Student: What surface does this nanobody cover on sporulation initiation phosphotransferase B from Bacillus subtilis?

The target is: MKDVSKNQEENISDTALTNELIHLLGHSRHDWMNKLQLIKGNLSLQKYDRVFEMIEEMVIDAKHESKLSNLKTPHLAFDFLTFNWKTHYMTLEYEVLGEIKDLSAYDQKLAKLMRKLFHLFDQAVSRESENHLTVSLQTDHPDRQLILYLDFHGAFADPSAFDDIRQNGYEDVDIMRFEITSHECLIEIGLD

The starting nanobody is: QVQLVESGGGLVQAGGSLRLSCAASRYLSSRYTAAWFRRAPGKEREFVAAINLRTGSTYYADSVKGRFTISRDHAKNTVSLQMNSLRPEDTAVYYCAILYSDGDYSDPDEYVYWGQGTRVTVSA

Co-folded model of the target and the binder:
């Protein structure tokens, strides 16, 4: 009797996880289908140079996704891989500069930091603007274990959301640059 | 707020080579395309070469194809233009410029940051 109740709770948890994974796979499929439809459309219009460029972009994006997935930072990687499938007020692009590296010691710290920054951007940006954030992870800097570059373009409705982090920093990370205007934000963060 | 600084210009005889370099004041992410333009005396700026920083794809004006090579060094955060087999008609001020990668790389009006230029003089 009591074992049945525990098994039912475990089955419900497994079903919920499986359904979430199915939803994530659906998002990935939708993205690939959209890219294929755009390629097919441009082929039908005989725009071969554009098709070649689109394929090159897909290849480069896949390479960076692979590099990100191989940094041994599963929480950070999951947050980046799923960002554009969630409700945010900007589009995320990312790149890994340099070779893959074991960053497992930084995973929780990076994930916490990036979740904080994403939240601050979502508070600060204009919801009537096309907002874009590019995050570059540099693993091959001679003096630092990792440098993060955040390059935002769009519009801010309430940039004061960043006041506290600009004045007081964030935990023990080294914010080396923080420049913000009405339409741009440039942040450089060093981790050791 | 990107500052671009060109270097490597100078005087060279026809048939010679020069290497121009463009350094940026901050890291240039894959969001950008970097390019070289030039302006000869009495002429408008003309496109020379571009490199998409996301894909590494390169583009050249017909007048320089096979003689000029654009490249980037991400570790040094620089973009370079190797100019070989120089001709007197290559004499111009050369400008480094940056645009968003989804823009028209051949249209100078779409570029968001410009350097001050470096002079190249090719003597007969």
């Amino acid at each position: 009797m009591k074992d049945v109740s525990k098994n039912q709770e475990e089955n419900i948890s497994d079903t919920a996880l499986t359904n979430e994974l199915i939803h994530l796979l659906g998002h990935s499929r939708h993205d690939w289908m959209n890219k294929l439809q755009l390629i097919k459309g441009n082929l039908s219009l005989q725009k071969y140079d554009r098709v070649f460029e689109m394929i090159e972009e897909m290849v480069i994006d896949a390479k960076h996704e692979s590099k990100l997935s191989n940094l041994k930072t599963p929480h950070l990687a999951f947050d980046f891989l799923t960002f554009n499938w969630k409700t945010h007020y900007m589009t995320l692009e990312y790149e890994v500069l340099g070779e893959i590296k074991d960053l497992s010691a930084y995973d929780q710290k990076l994930a916490k930091l990036m979740r904080k920054l994403f939240h601050l951007f979502d508070q600060a940006v204009s919801r009537e603007s096309e907002n874009h954030l590019t995050v570059s992870l540099q693993t091959d800097h001679p003096d630092r274990q990792l440098i993060l570059y955040l390059d935002f373009h769009g519009a801010f409705a309430d940039p004061s959301a960043f006041d506290d982090i600009r004045q007081n920093g964030y935990e023990d990370v080294d914010i080396m640059r923080f420049e913000i205007t009405s339409h741009e934000c440039l942040i450089e963060i060093g981790l050791d | 707020q990107v500052q671009l600084v060109e270097s490597g210009g100078g005087l060279v005889q026809a048939g010679g080579s020069l290497r121009l370099s463009c350094a940026a004041s901050r890291y240039l992410s894959s969001r950008y395309t970097a390019a070289w333009f030039r302006r000869a005396p009495g002429k408008e700026r003309e496109f020379v070469a571009a490199i998409n920083l996301r894909t590494g794809s390169t583009y050249y004006a017909d007048s320089v194809k096979g003689r000029f090579t654009i490249s980037r060094d991400h570790a040094k955060n620089t973009v370079s233009l190797q100019m070989n087999s120089l001709r007197p008609e290559d004499t111009a001020v050369y400008y480094c410029a940056i645009l968003y990668s989804d823009g028209d790389y051949s249209d100078p009006d779409e570029y968001v940051y410009w350097g001050q230029g470096t002079r190249v003089t090719v003597s007969a």

Tutor: It covers a largely acidic surface, made of several strands and a neighboring helical stretch. All structures and binding effects here are computed by a model, not measured. Numbering is sequential along each chain and follows no antibody scheme.

Student: What does R31Y do in CDR1?

Tutor: The predicted effect is neutral, so the start remains the incumbent, our best design so far. Binder Arg31 only grazes target His132 and Thr134. Tyrosine rests against target Glu93 and His153, but contacts elsewhere are both gained and lost.

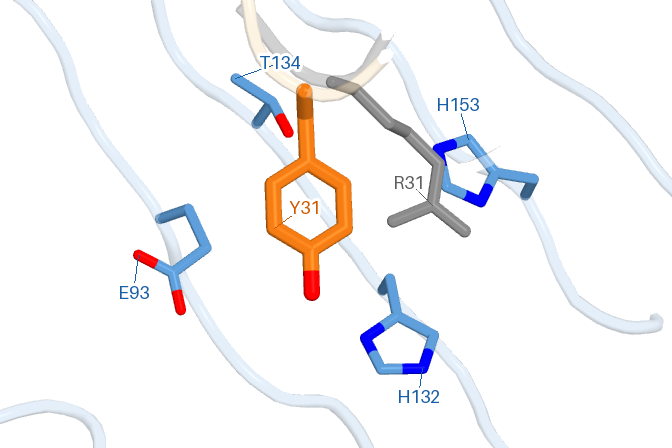
R31Y, with the old side chain gray, the new one orange, and target Glu93, His132, Thr134 and His153 blue. Dashes in these pictures mark polar contacts in a single prediction; only those that persist from model to model count as bonds in the text.

Student: And S29N+R54F, across CDR1 and CDR2?

Tutor: It is predicted to impair binding severely. Binder Ser29 hydrogen-bonds to target Asp151, while binder Arg54 lies against target Glu57 and forms a salt bridge with Asp61. The edited binder has no reliable placement, and neither replacement can be blamed alone.

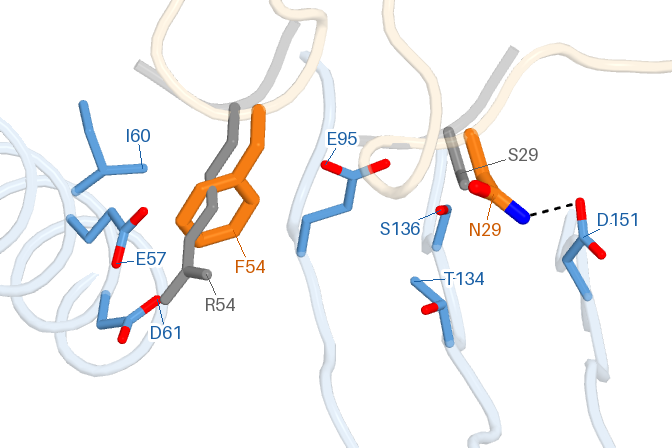
S29N+R54F, with target residues including Glu57, Asp61 and Asp151.

Student: How about R26Q+Y27S in CDR1?

Tutor: This design underperforms badly in silico. Binder Arg26 pairs with target Asp151 and touches Leu186, and binder Tyr27 sits against target Leu97 and Tyr149. Removing both the charge and the ring may explain why no dependable pose emerges.

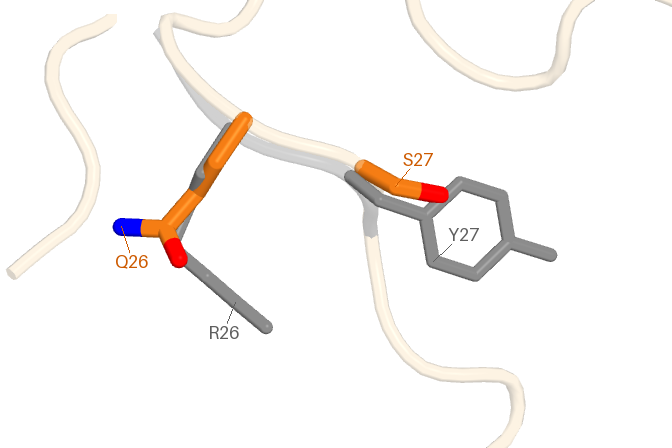
R26Q+Y27S, with the old binder overlaid on the new pose and no target residue near enough to draw.

Student: What about Y27D alone?

Tutor: The predicted effect is strongly negative, and the pose is uncertain. A small, charged aspartate is probably a poor substitute for a ring against target Leu97 and Tyr149.

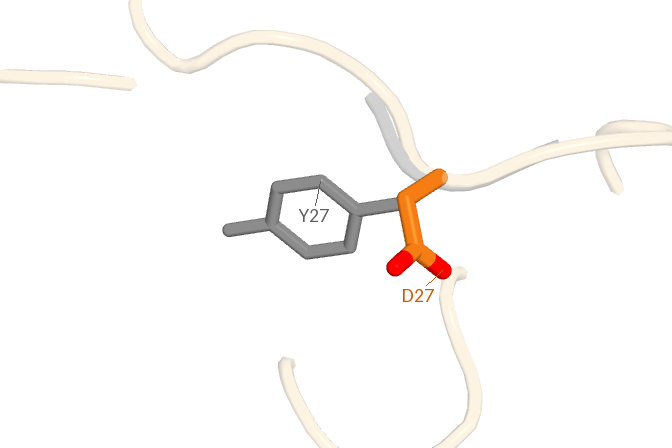
Y27D, with the old binder superimposed on the new pose and no target residue within drawing range.

Student: What happens with S106D+V112R in CDR3?

Tutor: It is predicted to improve binding and becomes the incumbent. Binder position 106 makes no consistent contact before or after. Neither does Val112, while Arg112 just brushes target His183 and Glu184. Charge attraction may help, but these contacts explain little.

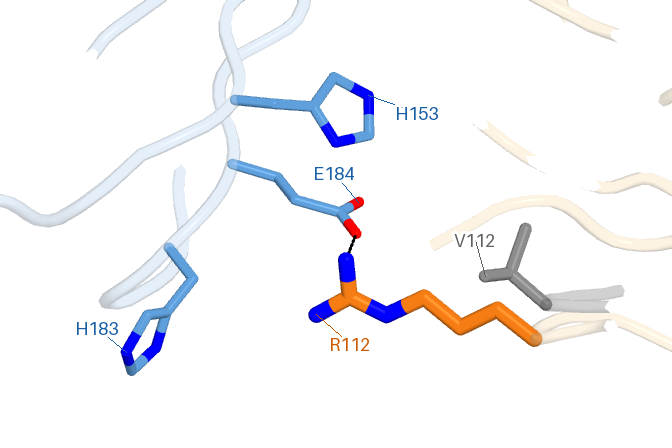
V112R, with target His153, His183 and Glu184.

Student: And R31L+Y100N, in CDR1 and CDR3?

Tutor: It is far inferior by the score. In the incumbent, binder Arg31 forms a salt bridge with target Glu93, and binder Tyr100 leans on target His153. The new pose is unreliable, and the two effects cannot be separated.

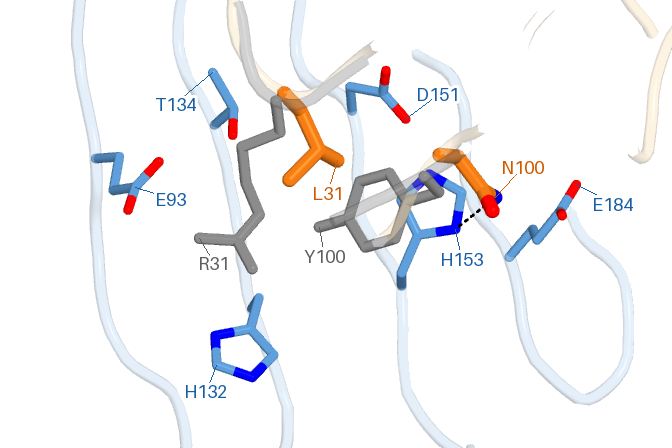
R31L+Y100N, with target residues including Glu93 and His153.

Student: How does R54V fare?

Tutor: It is expected to reduce affinity greatly. Valine cannot reproduce arginine's salt bridge to target Asp61. The binder adopts a different pose, with Val54 against target Tyr149, suggesting that Arg54 helps anchor CDR2 on the helix.

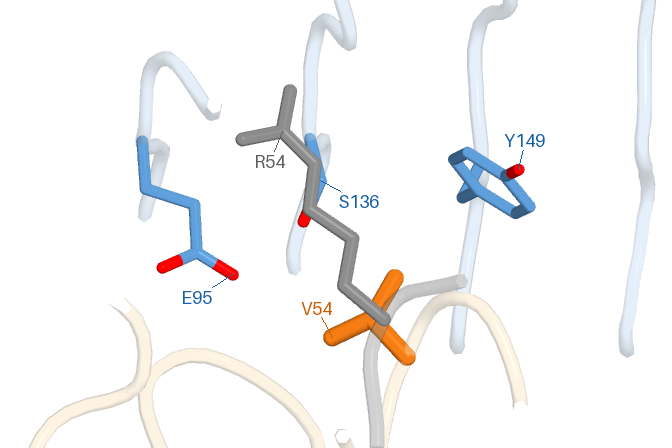
R54V, with the old binder overlaid on the new pose beside target Glu95, Ser136 and Tyr149.

Student: What about S29N by itself?

Tutor: It outperforms the incumbent in silico and is carried forward. Like serine, asparagine touches target Thr134 and hydrogen-bonds to Asp151, so local contacts don't explain the gain, although binder Tyr59 adds a hydrogen bond to target Glu53. R54F now looks the likelier culprit in the earlier pair.

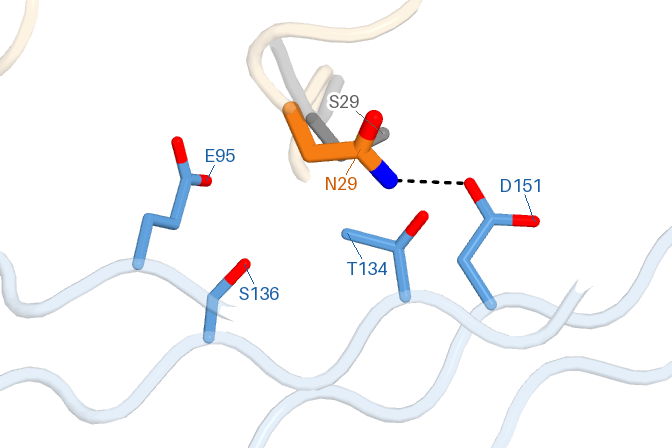
S29N, with target Glu95, Thr134, Ser136 and Asp151.

Student: And T55E in CDR2?

Tutor: The predicted effect is slightly negative, so threonine stays. It rests against target Glu56 and Ile60, whereas glutamate touches Glu57 and brings negative charge near both Glu53 and Glu57, probably causing repulsion.

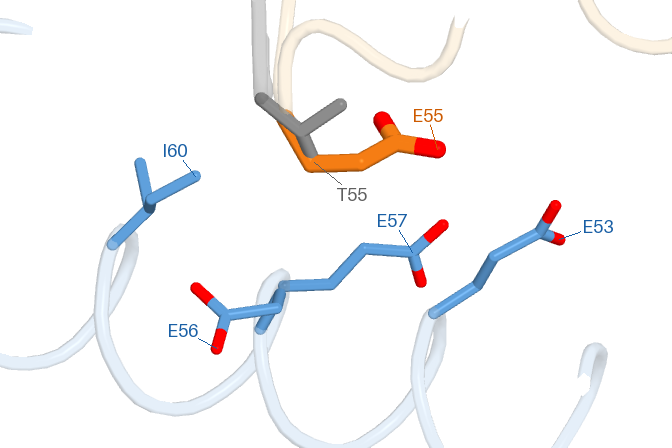
T55E, with target Glu53, Glu56, Glu57 and Ile60.

Student: What does T55N+S57R do?

Tutor: It is slightly superior by the score and becomes the incumbent. Binder Asn55 hydrogen-bonds to target Glu53 and Glu57. Where binder Ser57 only skims target Glu56, Arg57 forms a salt bridge with it and lies against Glu53. Both replacements suit an acidic helix, but their shares of the gain are unknown.

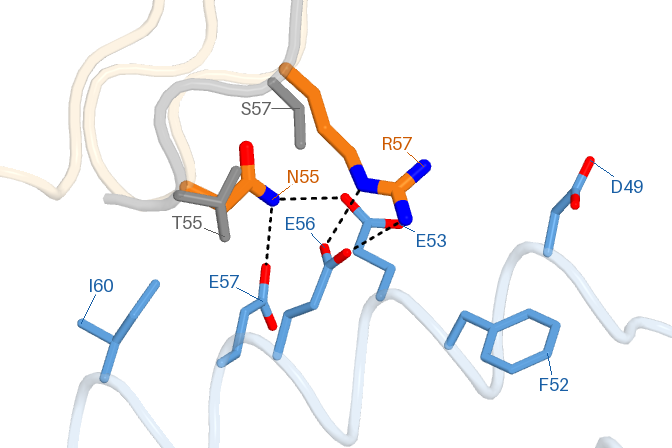
T55N+S57R, with target residues including Glu53, Glu56 and Glu57.

Student: How about N55D?

Tutor: It is predicted to impair binding. Aspartate gives up the amide's hydrogen bonds and puts like charge beside target Glu57, while binder Arg57 loses its bridge to target Glu56. As with glutamate, repulsion is a plausible cause.

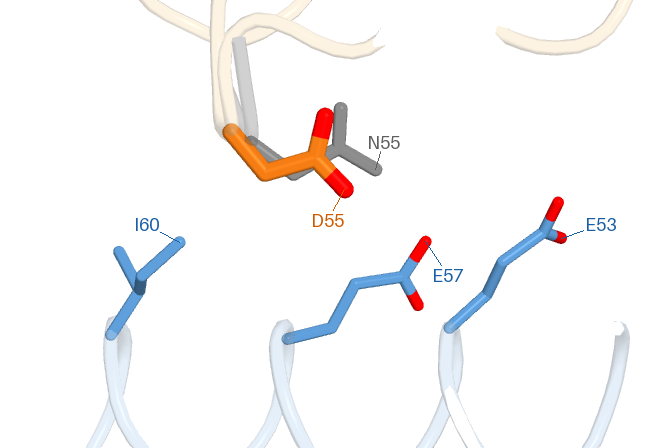
N55D, with target Glu53, Glu57 and Ile60.

Student: And N29S+N55T?

Tutor: This double reversion underperforms in silico, so both asparagines stay. Binder Ser29 keeps the same partners, but Thr55 trades hydrogen bonds for contact with target Ile60. Binder Arg26 also switches from target Asp151 to Glu179. The loss agrees with the earlier results without isolating either position.

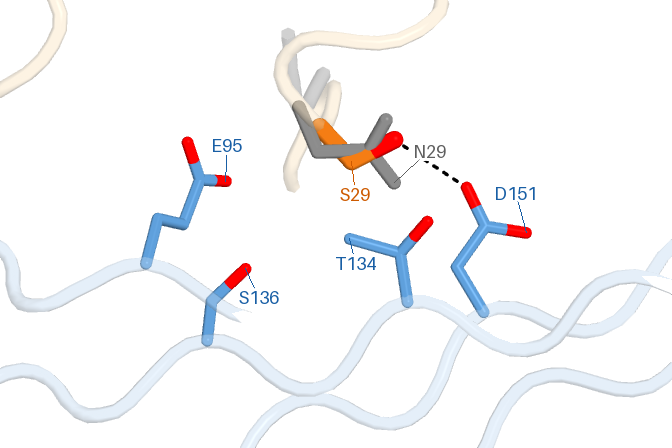
N29S, with target Glu95, Thr134, Ser136 and Asp151.

Student: What comes of R54Y+Y59L in CDR2?

Tutor: Predicted binding is about unchanged, and the incumbent stays. Binder Tyr54 lies along target Glu57, Ile60 and Asp61, hydrogen-bonding to Asp61 and the Glu57 backbone. Binder position 59 loses a marginal contact with target Glu53. Perhaps tyrosine preserves a polar link that phenylalanine and valine cannot, though new salt bridges from binder Arg57 may also compensate.

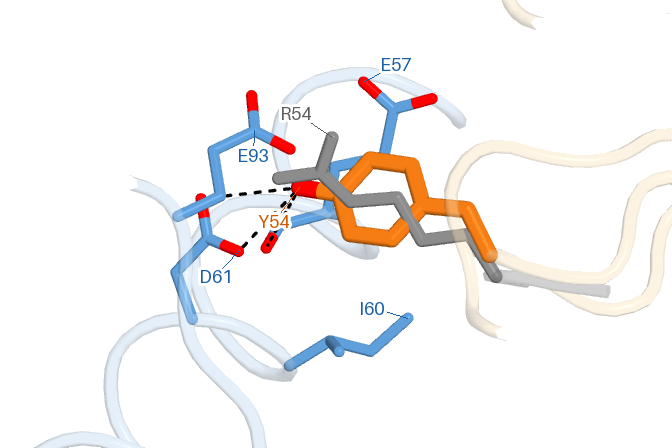
R54Y, with target Glu57, Ile60, Asp61 and Glu93.

Student: What about R26N+N55R?

Tutor: It is roughly level by the score and is not kept. Binder Asn26 loses the salt bridge to target Asp151, but still touches Leu186 and hydrogen-bonds to Arg177. Binder Arg55 forms salt bridges with target Glu53 and Glu57. A loss and a gain may cancel, or both replacements may be harmless.

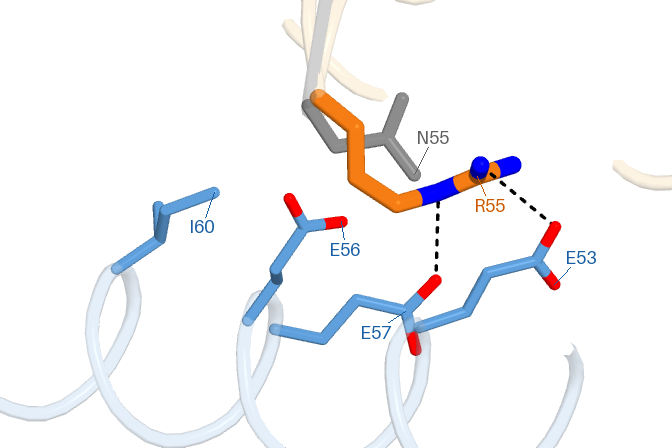
N55R, with target Glu53, Glu56, Glu57 and Ile60.

Student: How does Y100Q fare?

Tutor: It is expected to reduce affinity. Glutamine still touches target His153 and even hydrogen-bonds to it, but binder Tyr32 loses its own hydrogen bond there, and binder Arg31 loses its bridge to target Glu93. The ring may fit histidine better and support its neighbors.

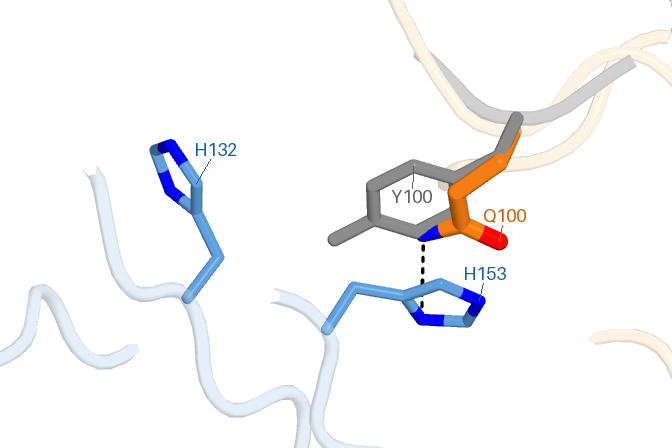
Y100Q, with target His132 and His153.

Student: And Y113R in CDR3?

Tutor: The predicted effect is negligible, so tyrosine stays. Its hydrogen bond to target Glu184 becomes a salt bridge, but binder Arg112 loses the bridge it makes to that glutamate in the incumbent. The arginines may simply be trading one partner.

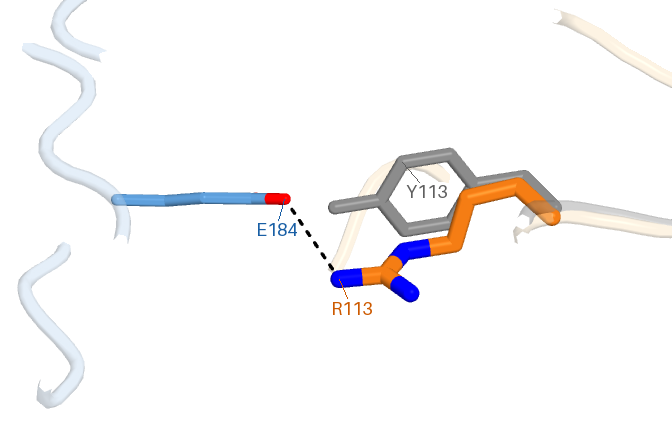
Y113R, with target Glu184.

Student: Which design is best overall?

Tutor: The incumbent, carrying S29N+T55N+S57R+S106D+V112R. It far outperforms the start in silico, with a confidently predicted interface.

Its sequence is: QVQLVESGGGLVQAGGSLRLSCAASRYLNSRYTAAWFRRAPGKEREFVAAINLRNGRTYYADSVKGRFTISRDHAKNTVSLQMNSLRPEDTAVYYCAILYSDGDYDDPDEYRYWGQGTRVTVSA

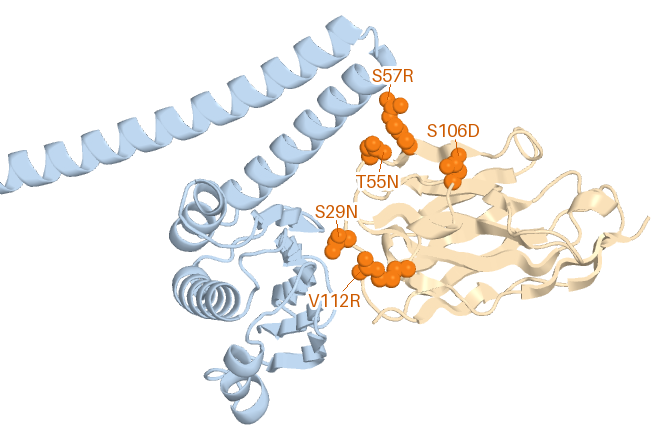
The final complex, with the target pale blue, the binder pale orange and side chains that differ from the start as orange spheres.

Student: What does this target want from a binder?

Tutor: On the strands, the predictions favor aromatic rings at binder position 27, against target Leu97 and Tyr149, and at 100, against target His153. They also favor asparagine at 29, which joins binder Arg26 and Tyr32 around target Asp151.

On the acidic helix, they favor hydrogen-bond donors and positive charge. Binder position 54 seems to need a long side chain with a polar tip reaching target Asp61, such as arginine or perhaps tyrosine. Binder Asn55 and Arg57 are favored as a pair, as are Asp106 and Arg112 in CDR3, with Arg112 ending up bridged to target Glu184.

The predictions argue against acids at binder positions 27 and 55, purely hydrophobic side chains at 54, and amides in place of Tyr100. Further arginines, at 113 or at 55 alongside Asn26, bring no predicted gain despite forming salt bridges.